# Mutating a minibinder against a CobE/GbiG C-terminal domain-containing protein

The starting design was a 91-residue helical minibinder against a CobE/GbiG C-terminal domain-containing protein.

Target sequence: MVGHEGMISSPQISIGFGCSSRANCDDIIQLIQACTSEMRGDGIVATLDRRAAMGALVAETLGLRLVVFPASTLAKVPGTSTHSPLALTMTDTGNVAEASALASLGPGARLVVRRRTGRFCTCAVAALPQAEDQ

Starting binder: SREGLRRFVRLAREILADPNAPREQLYDGVNILLNAVEDIRGGRPEAPADYLLEDYRAMLDLLLRFARVMPGEPEIAEAAREFGRFIARRQ

Predicted structure:
Amino acid sequence: MVGHEGMISSPQISIGFGCSSRANCDDIIQLIQACTSEMRGDGIVATLDRRAAMGALVAETLGLRLVVFPASTLAKVPGTSTHSPLALTMTDTGNVAEASALASLGPGARLVVRRRTGRFCTCAVAALPQAEDQ
Amino acid sequence: SREGLRRFVRLAREILADPNAPREQLYDGVNILLNAVEDIRGGRPEAPADYLLEDYRAMLDLLLRFARVMPGEPEIAEAAREFGRFIARRQ
């Protein structure tokens, strides 16, 4: 029953990212690769719906599927980090990277990489706890 | 909220005044500001409805400060010019 002790490469993960209109795809990819450098497995790319065009380029480059969410959905996602006091001052959706990663995996998802900041972009990674054969 | 903006401006100015501020903090601050400016210029529902012209001017001043501290990122100065024109049309 303890199939998790050697299976760190098998969890379903979601790579959430945020960006400004000034970001480019290569910088987002570089940040994602830094956030996922020790991970293996199937994944999805998640982001804000207004970033769907950039999200498509990122997902295609990584060979992954894309899921997008409206800001109103992301504003309600529980479990996001409070590490950036700047983000907490300004917006209800100030953590697109974490919120989209968690939302795309649904209930039970947990952050495995908290929000990281790159050039005009952010990244976070969420995973579902490794399924004990349900 | 206007209170959130005042707190953001205060914290961002502290980061900008620190010559040893980590570059991650600089990008974190300017990314938040760029997104807020984009929402306001675009008339998006995420844009705050209660900001006054003085709030927009405070945001512009802060964007110009980021541009001076981060001269390798010309997109910041470009965003400041665009926002300055947006403000001018509302005067």
């Amino acid at each position: 029953m303890v199939g998790h002790e050697g299976m760190i490469s098998s969890p379903q993960i979601s790579i959430g990212f945020g960006c400004s209109s000034r970001a480019n795809c290569d910088d987002i990819i570089q940040l994602i690769q830094a956030c996922t450098s020790e991970m293996r497995g199937d994944g999805i790319v998640a982001t804000l719906d207004r970033r769907a065009a950039m999200g498509a380029l990122v997902a295609e480059t990584l060979g992954l599927r894309l899921v997008v969410f409206p800001a109103s959905t992301l504003a309600k996602v529980p479990g996001t980090s409070t590490h950036s006091p700047l983000a907490l001052t300004m917006t209800d959706t100030g953590n697109v990277a974490e919120a989209s990663a968690l939302a795309s995996l649904g209930p039970g998802a947990r952050l495995v990489v908290r929000r990281r900041t790159g050039r005009f972009c952010t990244c976070a990674v969420a995973a579902l706890p490794q399924a004990e054969d349900q | 909220s206007r209170e959130g903006l005042r707190r953001f401006v205060r914290l961002a100015r502290e980061i900008l005044a620190d010559p040893n501020a980590p570059r991650e903090q600089l990008y974190d601050g300017v990314n938040i500001l760029l997104n807020a400016v984009e929402d306001i210029r675009g008339g998006r529902p995420e844009a705050p409805a209660d900001y006054l012209l003085e709030d927009y001017r405070a945001m512009l001043d802060l964007l110009l400060r980021f541009a001076r501290v981060m001269p390798g990122e010309p997109e910041i100065a470009e965003a400041a010019r665009e926002f300055g024109r947006f403000i001018a049309r509302r005067q």

The binder's helix 1 laid L5, F8, L11 and I15 against a hydrophobic target patch formed by P85, L86 and M90. Helix 2 ran across the site, from target T117 past F120 to R50 and R51. Glutamates in and just before helix 4 paired with target R119 and R22.

All structures and outcomes here were computed predictions, not experimental measurements. Each mutant was compared with the parent sequence, the best design up to that point, and only a superior mutant replaced it.

## V30W

V30W was inferior by the score. Binder V30 only grazed target F120, while tryptophan rested against the ring. That added contact did not explain the decline.

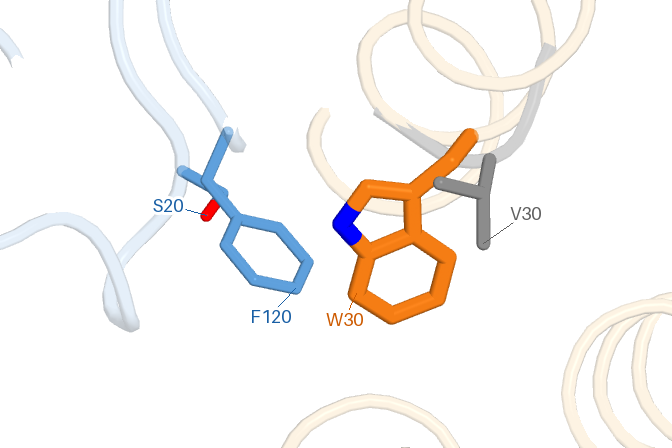
V30W near target S20 and F120, with the old side chain gray, the new one orange and target residues blue, as in all close-ups. In every panel, a dashed line is a polar contact in that particular model; the text goes by what most predictions agree on, which may be fewer bonds.

## L34Y

The L34Y mutant also scored as inferior. Tyrosine kept the leucine's contacts with target S20 and F120 and hydrogen-bonded to R22, but binder E78 lost its salt bridge to that arginine. The exchange may have been a poor one.

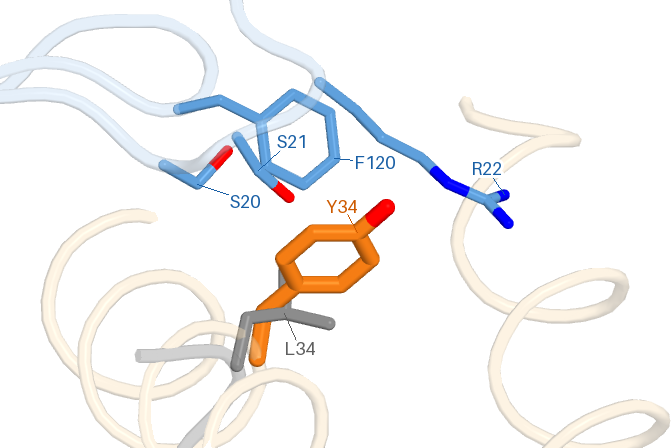
L34Y with target S20, S21, R22 and F120.

## D28E/E75V

Together, D28E/E75V scored about level with the parent sequence and were not kept. Binder E28 preserved the aspartate's bonds to target S84 and R115 and also reached L86. Valine stayed against target R22 and F120 but gave up the salt bridge to R119, and binder E38 lost its pairing with target R51. Gains in packing may have offset the lost charge pairs.

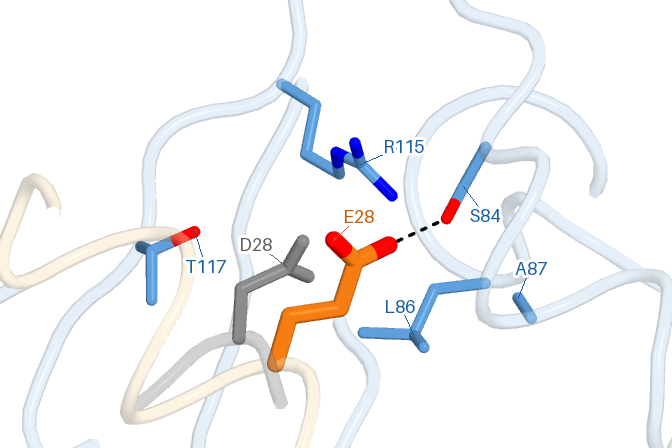
D28E with target S84, L86, A87, R115 and T117.

## L11A/V30R

By the score, L11A/V30R was inferior. Alanine lost the leucine's contact with target P85, and the new arginine put a positive charge near target R119. Either reduced packing or repulsion could have been responsible.

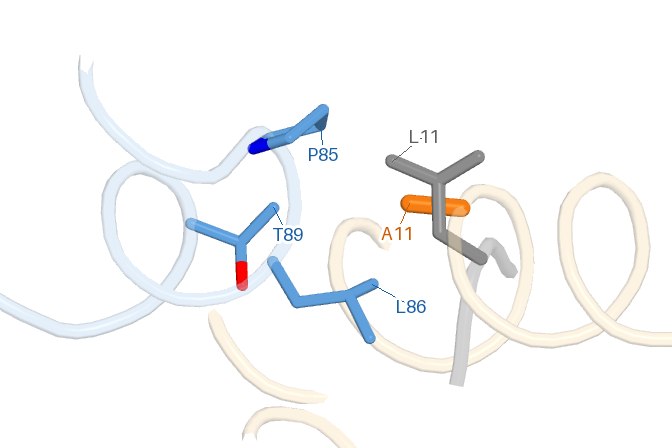
L11A with target P85, L86 and T89.

## R44Y

R44Y was superior by the score and became the parent sequence. In a binder loop, R44 had leaned against target R50 despite their like charges. Tyrosine kept the contact, and probably helped by offering a neutral aromatic surface in place of a repelling charge.

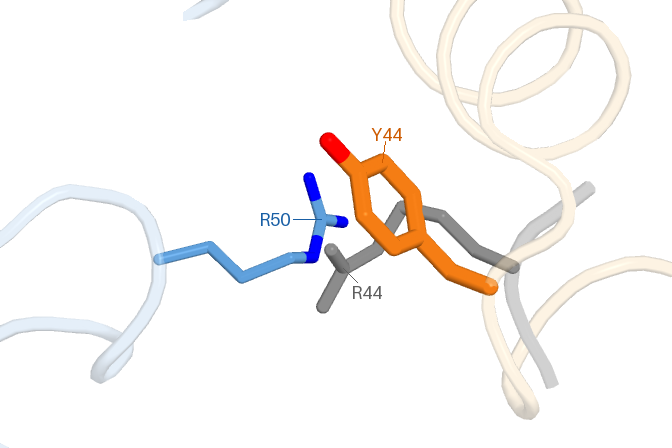
R44Y beside target R50.

## R7Y

R7Y left the score essentially unchanged and was not retained. In this parent sequence, R7 on binder helix 1 had no consistent partner on the target. Tyrosine reached target T89, apparently to little benefit.

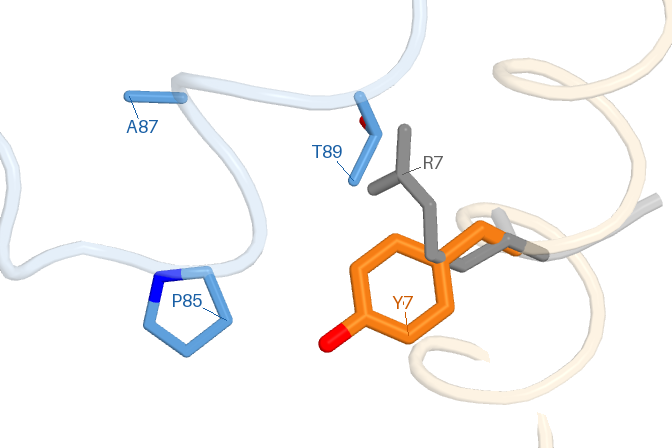
R7Y with target P85, A87 and T89.

## E24N

The score placed E24N as far inferior. E24, on binder helix 2, had lain against target T117 and hydrogen-bonded to its backbone. The shorter, neutral asparagine hardly reached T117, suggesting that the glutamate anchored this end of the helix.

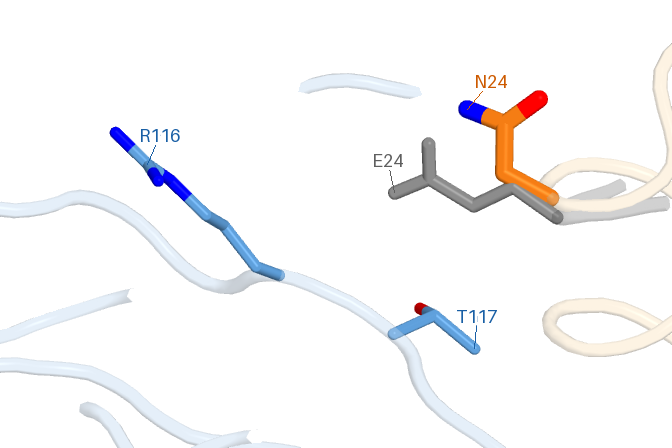
E24N with target R116 and T117.

## E24Q/E73V

E24Q/E73V was likewise far inferior by the score. Glutamine lost the backbone hydrogen bond to target T117 despite matching glutamate in length. Valine, in a binder loop, still touched target F120 but lost the salt bridge to R119. Both mutations removed an acid facing a basic surface, and their effects could not be separated.

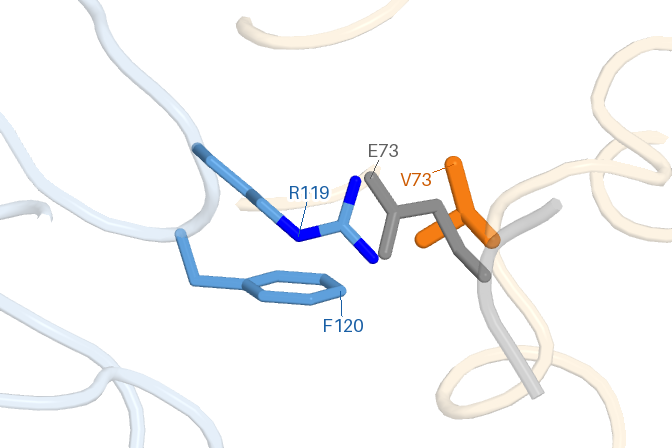
E73V with target R119 and F120.

## N31H

N31H scored as superior and joined R44Y in the parent sequence. The asparagine, midway along binder helix 2, had rested on target F120, whereas histidine contacted C19, C121 and T122. Its ring plausibly fitted better against these strands. Binder E24 also gained a salt bridge to target R116, and binder D28 a hydrogen bond to target T117.

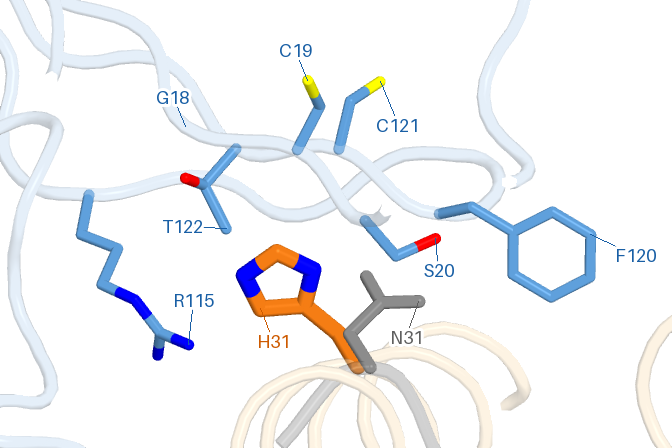
N31H with nearby target residues, including C19, F120, C121 and T122.

## E24Y/E46Q

The double mutant E24Y/E46Q came out inferior by the score. Tyrosine lost the glutamate's hold on target R116 and T117. Binder loop residue E46 had paired with target R50 and touched A71, while glutamine only skimmed them. Either lost charge pair could have mattered.

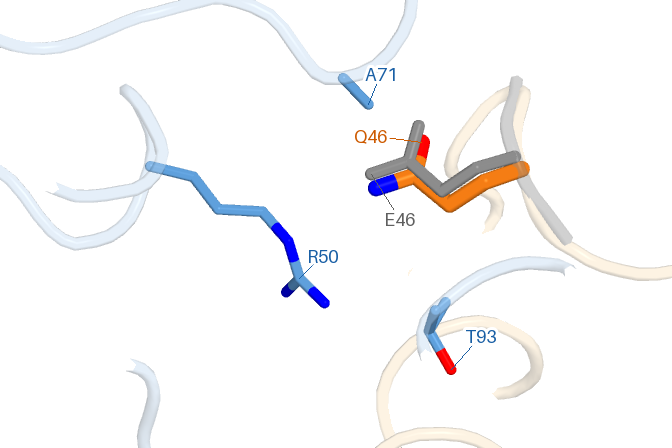
E46Q with target R50, A71 and T93.

## I76F

With I76F, the score was far inferior. Both side chains contacted target F120 from helix 4, but binder V30 and E73 now lost touch with that ring, as did binder A79 with target R22. The bulkier phenylalanine probably disturbed the packing around it.

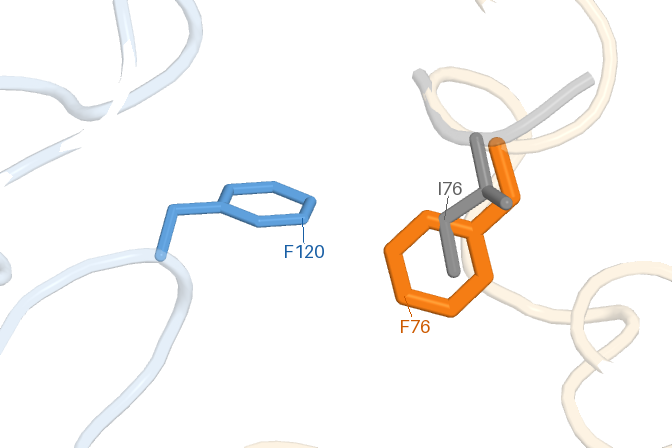
I76F beside target F120.

## R7Y on the N31H/R44Y background

Repeated on the newer parent sequence, R7Y again scored about the same and was left out. This time the arginine lay against target T89 and the tyrosine only brushed it, so that contact seemed to count for little.

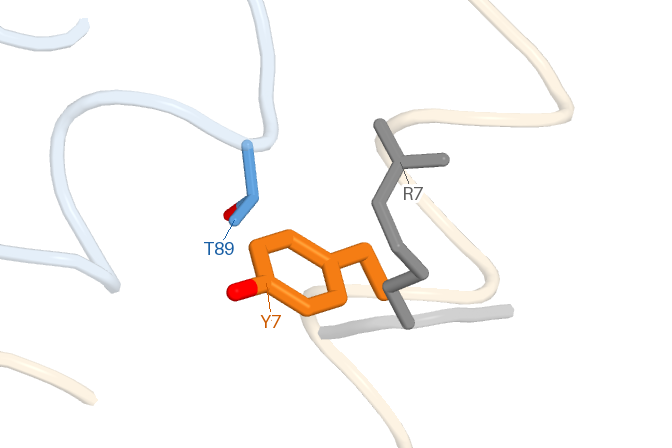
R7Y beside target T89.

## E46K

E46K proved inferior by the score. Lysine kept neither the glutamate's salt bridge to target R50 nor its contact with A71, consistent with a positive side chain being unwelcome beside an arginine.

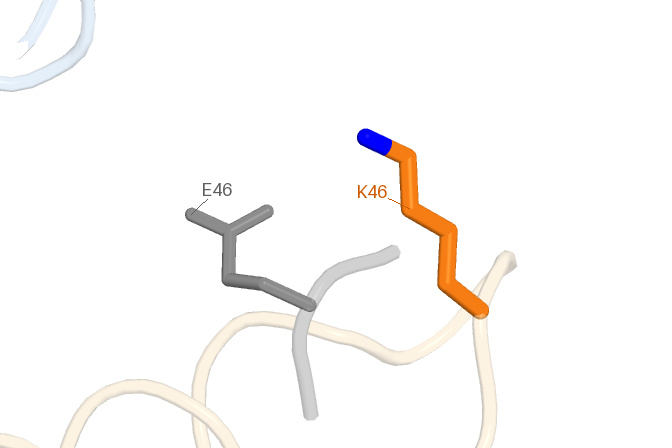
E46K, with the old binder overlaid on the new pose and no target residue near enough to draw.

## R7E/D28E

The pair R7E/D28E was superior by the score, and both mutations were carried forward. Binder E7 touched target T89 as the arginine had. Binder E28 kept the bonds to target S84 and R115, lost a hydrogen bond to T117 and gained contact with L86. The longer side chain may have helped, as may the more negative charge against an arginine-rich site, but neither mutation was tested alone.

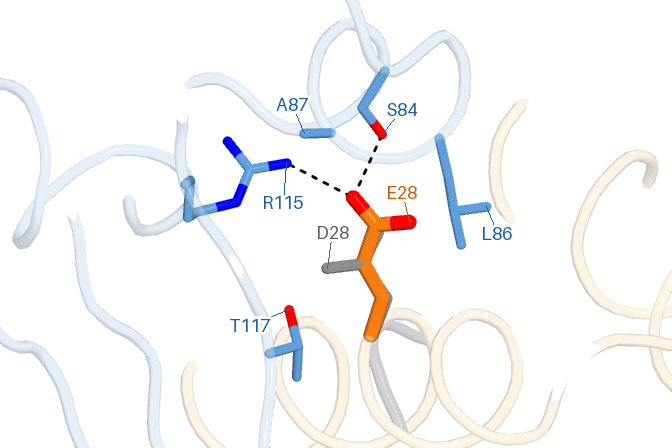
D28E with target S84, L86, A87, R115 and T117.

## G4A

G4A gave an inferior score. Glycine and alanine at this helix 1 position both made only marginal contact with target T89 and M90, so the local contacts offered no explanation. Farther away, binder E24 lost its salt bridge to target R116, and binder Y27 its contact with target G118.

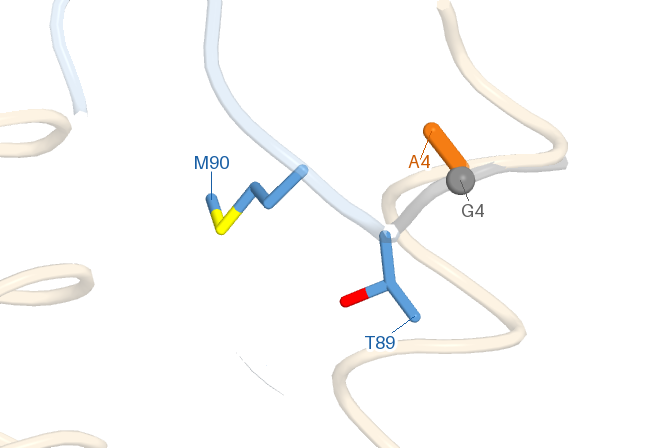
G4A with target T89 and M90.

## E73I

By the score, E73I was far inferior. Isoleucine still lay against target R119 and F120 but could not replace the salt bridge to R119. This pointed to charge as the glutamate's main contribution.

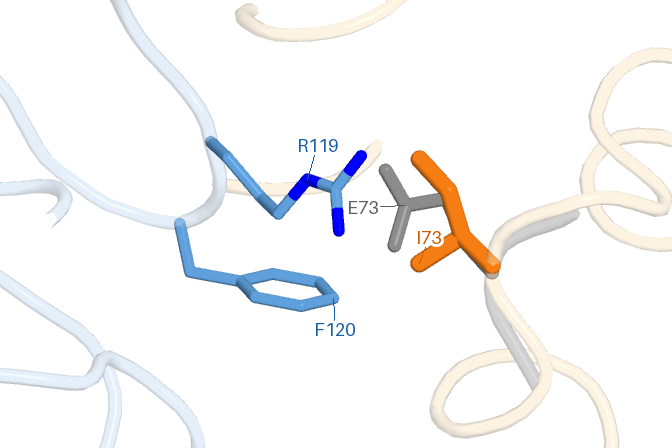
E73I with target R119 and F120.

## E46R

E46R also scored as far inferior. As with lysine, the contacts with target R50 and A71 disappeared. Binder L5 also came away from target M90, and binder E24 lost its bonds to target R116 and T117, suggesting that the charge reversal unsettled the wider interface.

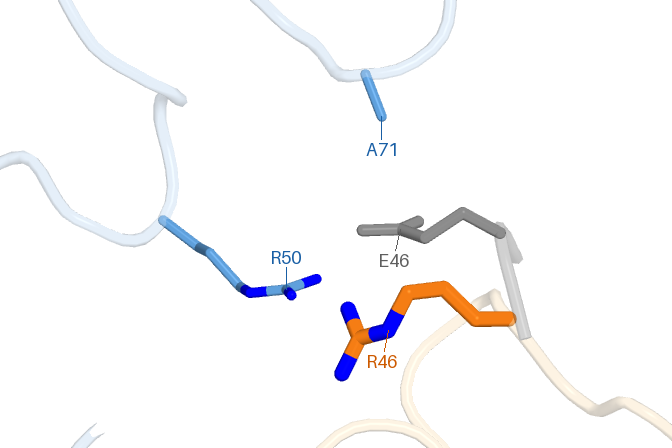
E46R with target R50 and A71.

## The resulting design: R7E/D28E/N31H/R44Y

The best design carried R7E/D28E/N31H/R44Y. It was far superior to the starting design by the score, and its interface was predicted with confidence.

Final binder: SREGLREFVRLAREILADPNAPREQLYEGVHILLNAVEDIRGGYPEAPADYLLEDYRAMLDLLLRFARVMPGEPEIAEAAREFGRFIARRQ

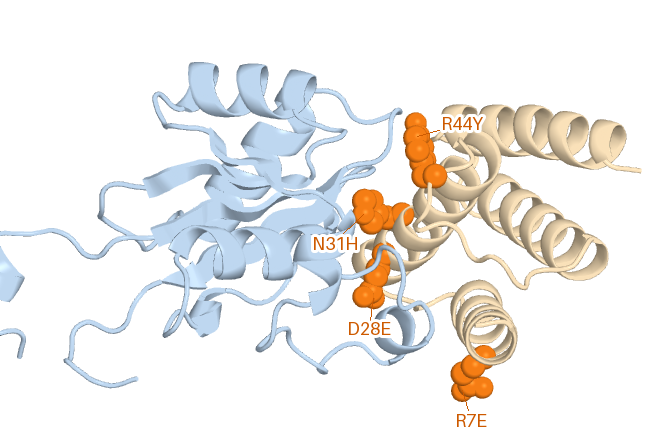
The final complex, with the target pale blue, the binder pale orange and side chains changed from the start as orange spheres.

## What this target wants from a binder

The predictions favored acidic binder side chains facing the target's arginines. The clearest cases were E24 at target R116 and the T117 backbone, E46 at target R50, and E73 at target R119. Binder E28 paired with target R115, although its benefit appeared only alongside E7. The predictions also preferred histidine at binder position 31, against target C19, C121 and T122, and tyrosine at 44, against target R50.

In the final model, binder L5, F8, L11, I15 and I32 covered the hydrophobic patch around target L86 and M90. Around target F120, the predictions favored the moderately sized aliphatic residues V30, L34 and I76 of the binder. They argued against large aromatics at those three positions, against removing the acids at 24, 46 or 73, and against placing positive charge beside target R50.